User: Here is a 74-residue minibinder and its target, D-3-phosphoglycerate dehydrogenase.

Target: MKVLVAAPLHEKAIEILKNAGLEVVYEEYPDQEKLKELVKDVSAIIVRSKPKVTKEIIDAAPSLKVIARAGVGLDNIDVEYAKSKGIEIVNAPAASSRSVAELAIALIFSVARKVAFADRKIREGVWAKKQCMGFELEGKTLGVVGFGRIGYNVAKIAKAIGMEVLLYDVMKNDERAKEVGGRFVELEELLRNSDVVTIHVPLLESTYHLINEEKLKLMKPTAILINTSRGPIVDTNALVKALQEGWIAGAGLDVFEEEPLPKDHPLTKLDNVVLTPHIGASTVEAQERAGIEVAEKVVKILKGE

Starting design: MKLDIDVDKVTKEQVIKAAELIAMFYGDEIYFDPETMSEEQLREALKVMLKQIFGGAGSKEQRELKKLLEEVVQ

How does the binder sit?

Expert: All structures and binding effects here are computed, not measured. In the binder's first helix, M24 lies against target L74, I89, V90 and N91, D28 hydrogen-bonds to target S97, R149 and I150, and E29 rests on target V201 and P202. The second helix covers target V170 and M171, and the third runs past target V79, E80 and K83. Each round is compared with the baseline, the best design so far.

User: Are M49Y and E64T together tolerated without loss of affinity?

Expert: Yes, and predicted affinity even improves. In the second helix, Y49 meets target M171 as the methionine did. In the third, T64 keeps the contact with target V79, adds E80 and removes a negative charge near target D78. Less repulsion may help, but neither substitution is tested alone. Both enter the baseline.

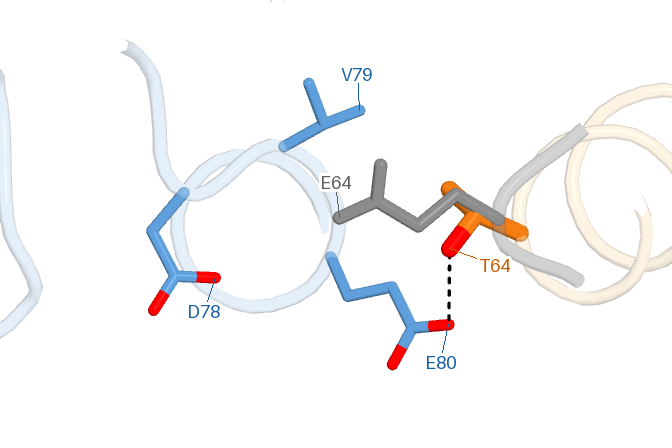
E64T beside target D78, V79 and E80, with the old side chain gray, the new one orange and target residues blue. In every panel, a dashed line is a polar contact in that particular model; some don't hold up in repeat predictions, and the text doesn't count them.

User: Should I prioritize M24R when choosing which binders to make?

Expert: There is no particular reason to, as predicted binding is about the same. Arginine gives up methionine's nonpolar contacts with target L74, I89 and V90, but adds hydrogen bonds to N91 and the I89 backbone. The exchange appears even, and M24 stays.

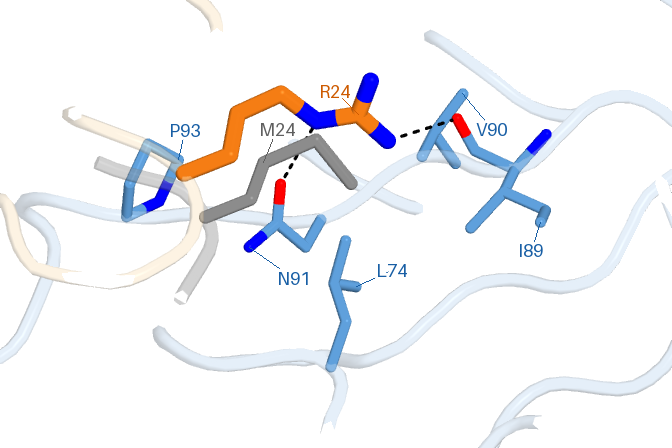
M24R with target L74, I89, V90, N91 and P93.

User: Would you expect V48Q with I53V to help the binder engage the target?

Expert: No, the pair is predicted to hinder engagement. V48 sits against target V170 and M171, whereas polar Q48 only grazes V170. Shortening I53 to valine nearly removes its contact with target L204. Either loss of nonpolar contact could be responsible, and neither substitution is kept.

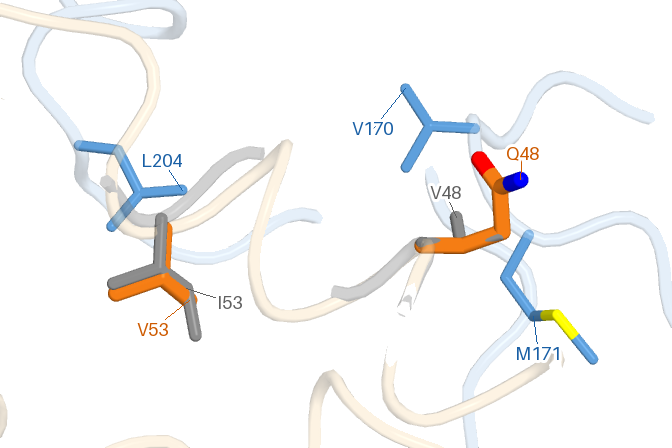
V48Q and I53V with target V170, M171 and L204.

User: What does L68I do to affinity?

Expert: Nothing meaningful, as predicted affinity holds steady. Both of these similar side chains lean on target K83 from the third helix. The baseline keeps L68.

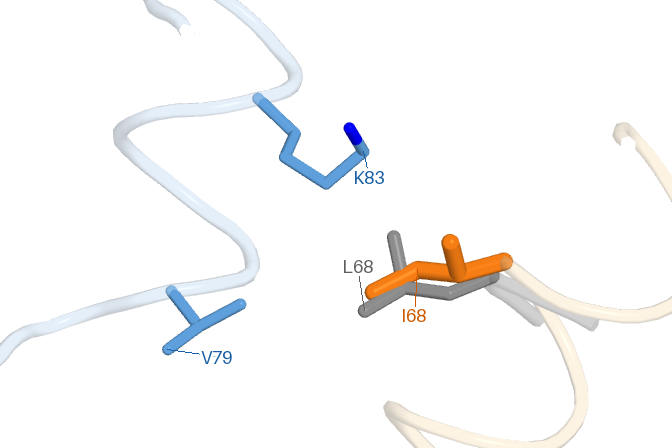
L68I near target V79 and K83.

User: Describe the binding consequence of E29S with L68D.

Expert: None, by prediction. Serine retains target P202 but loses V201 and the hydrogen bond that E29 makes to target S229 in this baseline. Meanwhile D68 forms a salt bridge with target K83. The effects may cancel or both be small, and the baseline stands.

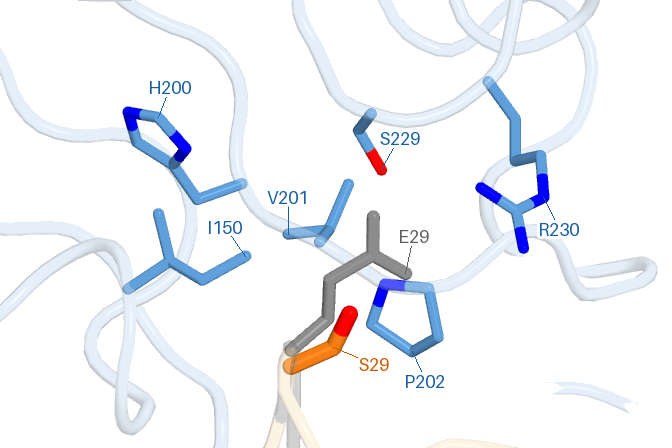
E29S with target I150, H200, V201, P202, S229 and R230.

User: Is M24R with R63K a neutral change for binding?

Expert: Yes, it is computed to be neutral. R24 again hydrogen-bonds to target I89 and N91, this time also touching L74. Neither arginine nor lysine at binder position 63 makes a lasting target contact. Neither substitution is adopted.

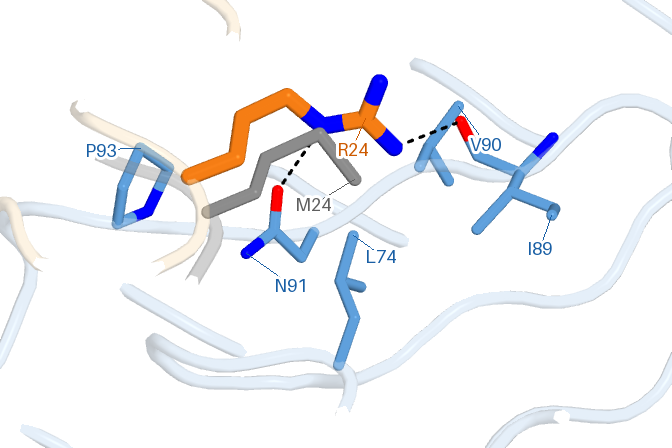
M24R among target L74, I89, V90, N91 and P93.

User: Is M24V tolerated without loss of affinity?

Expert: No, predicted affinity falls. Valine still meets target L74 and N91 but no longer reaches I89 or V90. Since both methionine and arginine reach I89, length seems to matter here more than being nonpolar. M24 remains.

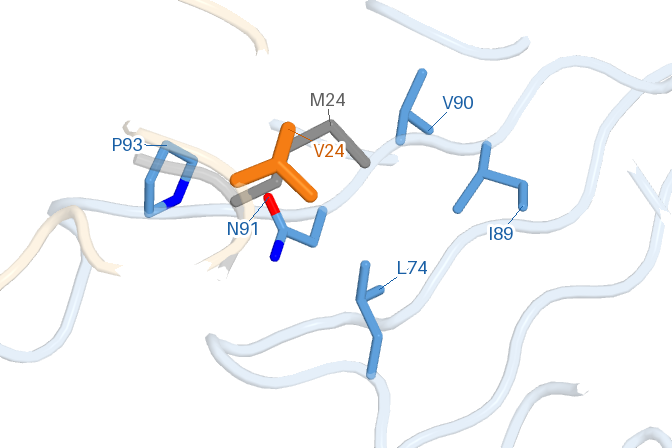
M24V with target L74, I89, V90, N91 and P93.

User: Should I prioritize E29Y?

Expert: Yes, predicted binding rises. Like glutamate, tyrosine contacts target V201 and P202 and hydrogen-bonds to S229, but it also lies against H200. Its ring probably fills this site more fully while preserving the polar link. Y29 joins the baseline.

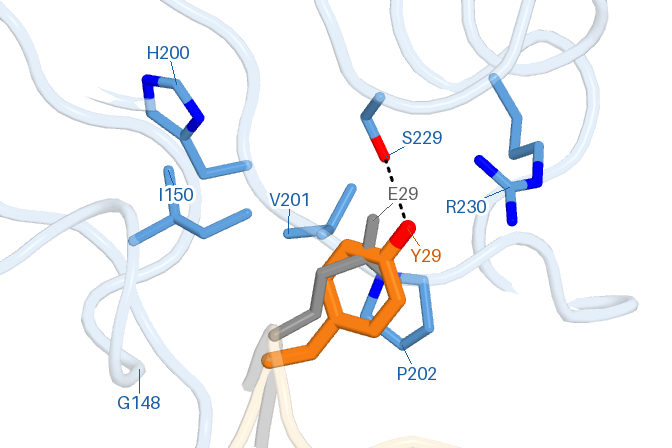
E29Y with target G148, I150, H200, V201, P202, S229 and R230.

User: Would you expect A57Y to help engagement?

Expert: No, modelled engagement seems unaffected. This loop residue hydrogen-bonds to target E205 through its backbone, which either amino acid can do. The ring adds contact with E205 for no evident benefit, so A57 stays.

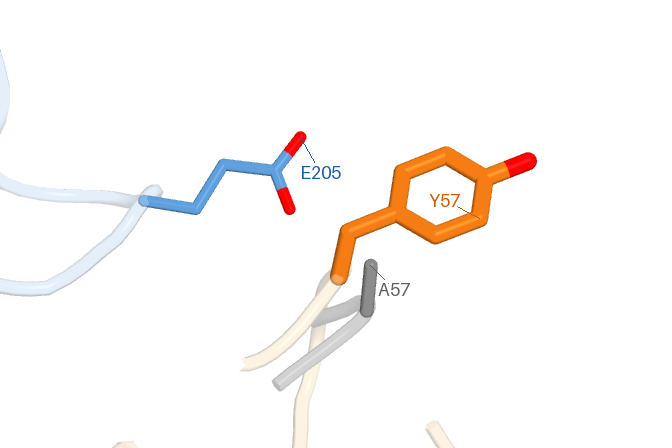
A57Y beside target E205.

User: What do E61H and L68P together do to affinity?

Expert: They lower it in the prediction. H61 removes a negative charge near target D75 but scarcely contacts it. P68 keeps target K83 and loses V79, which L68 touches in this baseline, and the salt bridge from binder K67 to target E80 disappears. Proline may distort the third helix, although the pair does not isolate it. Both are dropped.

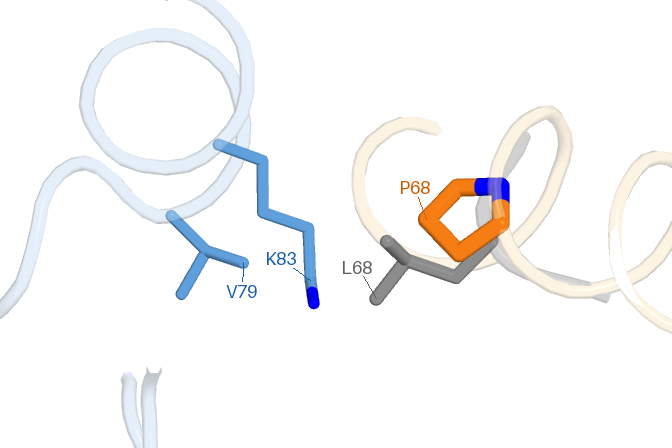
L68P near target V79 and K83.

User: What is the binding consequence of K67L?

Expert: None is predicted. Leucine still touches target E80 but cannot form lysine's salt bridge. That bridge therefore seems dispensable, and its loss alone is unlikely to explain the previous round. The baseline keeps K67.

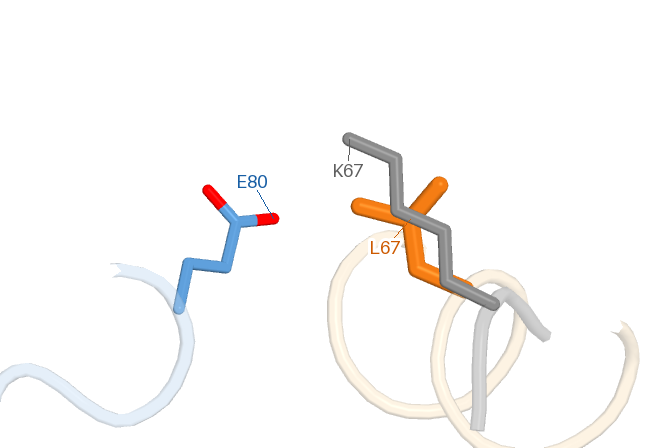
K67L beside target E80.

User: Is Y29Q neutral as far as binding goes?

Expert: No, it is predicted to be detrimental. Glutamine retains target V201, P202 and the S229 hydrogen bond, and adds a bond to the V201 backbone. However, it loses target H200, and binder I30 loses its backbone bond to target R149. Polar contacts apparently cannot replace the ring, so Y29 stays.

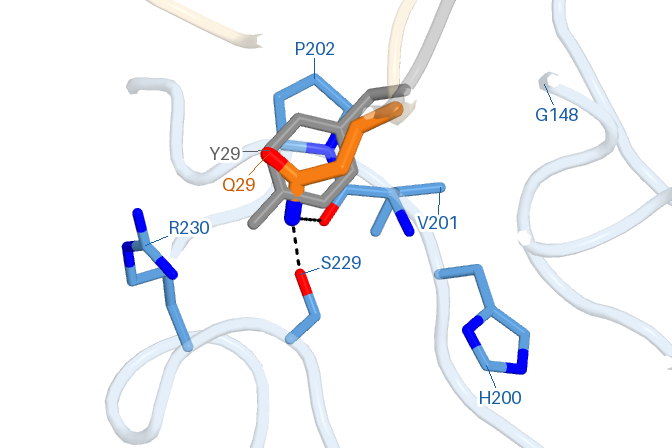
Y29Q with target G148, H200, V201, P202, S229 and R230.

User: Is F25L tolerated without loss of affinity?

Expert: Yes, predicted affinity is essentially unchanged. Leucine preserves the first helix's contact with target L74 and also meets G73, suggesting that this spot needs no aromatic ring. The baseline retains F25.

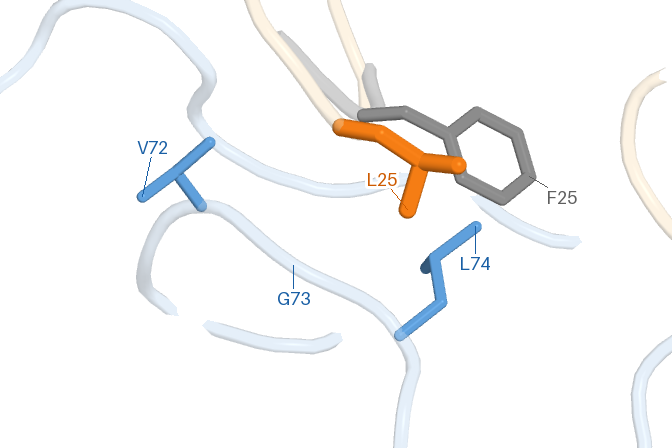
F25L with target V72, G73 and L74.

User: Should I prioritize A23Y with V48F?

Expert: No, predicted binding falls sharply. A23 only brushes target V72 and P93, while Y23 presses against P93 and R149. F48 keeps target M171 but loses V170. Binder M24 also loses its backbone bond to target G73 and its close fit against V90 and N91. New polar contacts, including a salt bridge from binder D33 to target R149, do not compensate. The added bulk may displace the binder, though either ring could be responsible. Neither is kept.

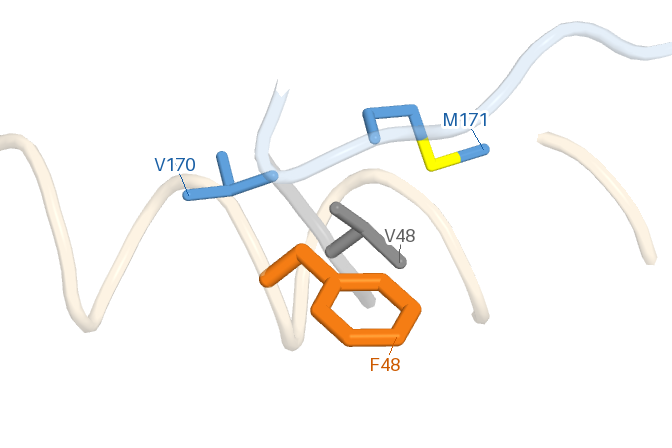
V48F beside target V170 and M171.

User: Would you expect Y29S to help engagement?

Expert: No, it is expected to hinder it. Serine touches only target P202, giving up H200, V201 and the S229 hydrogen bond. Its earlier neutral result came alongside L68D and against glutamate, whereas here it replaces the better-suited tyrosine. Y29 is retained.

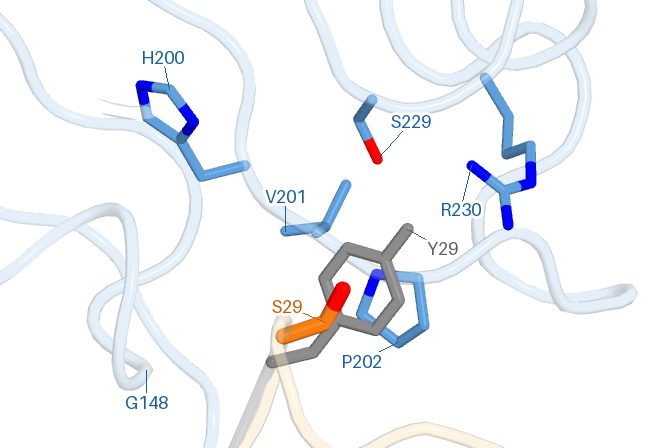
Y29S with target G148, H200, V201, P202, S229 and R230.

User: Which design is best overall, and what does this target want?

Expert: The best carries E29Y, M49Y and E64T. It is predicted to bind far better than the start, with a confidently modelled interface.

Final design: MKLDIDVDKVTKEQVIKAAELIAMFYGDYIYFDPETMSEEQLREALKVYLKQIFGGAGSKEQRTLKKLLEEVVQ

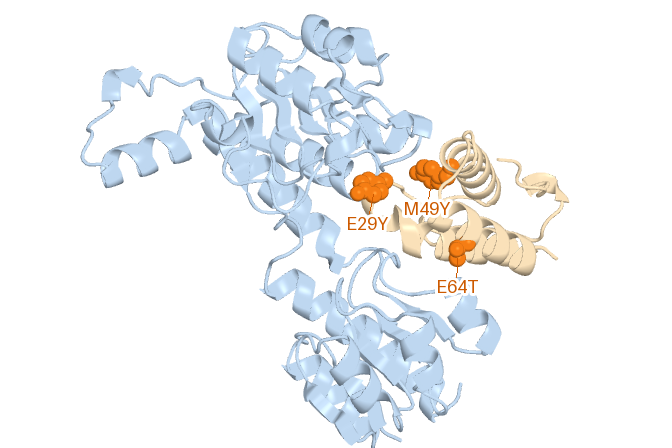
The whole final complex, with the target pale blue, the binder pale orange and side chains that differ from the start as orange spheres.

The predictions favor tyrosine at binder position 29, covering target H200, V201 and P202 while hydrogen-bonding to S229. At binder position 24 they favor a long side chain, methionine or arginine, that reaches target I89 and N91. Between them, binder D28 bonds to target S97, R149 and I150, though it is never varied.

On the nonpolar patch formed by target V170 and M171, the favored design places V48 and Y49. It also has uncharged T64 near target D78, with Y49 and T64 supported only as a pair. Binder positions 25, 57 and 67 accept the alternatives tried, and position 68 accepts isoleucine.

The predictions argue against valine at binder position 24 and against replacing Y29 with glutamine or serine. They also disfavor three combinations: V48Q with I53V, which thins nonpolar contact, E61H with L68P, which puts proline in a helix, and especially the bulky A23Y with V48F.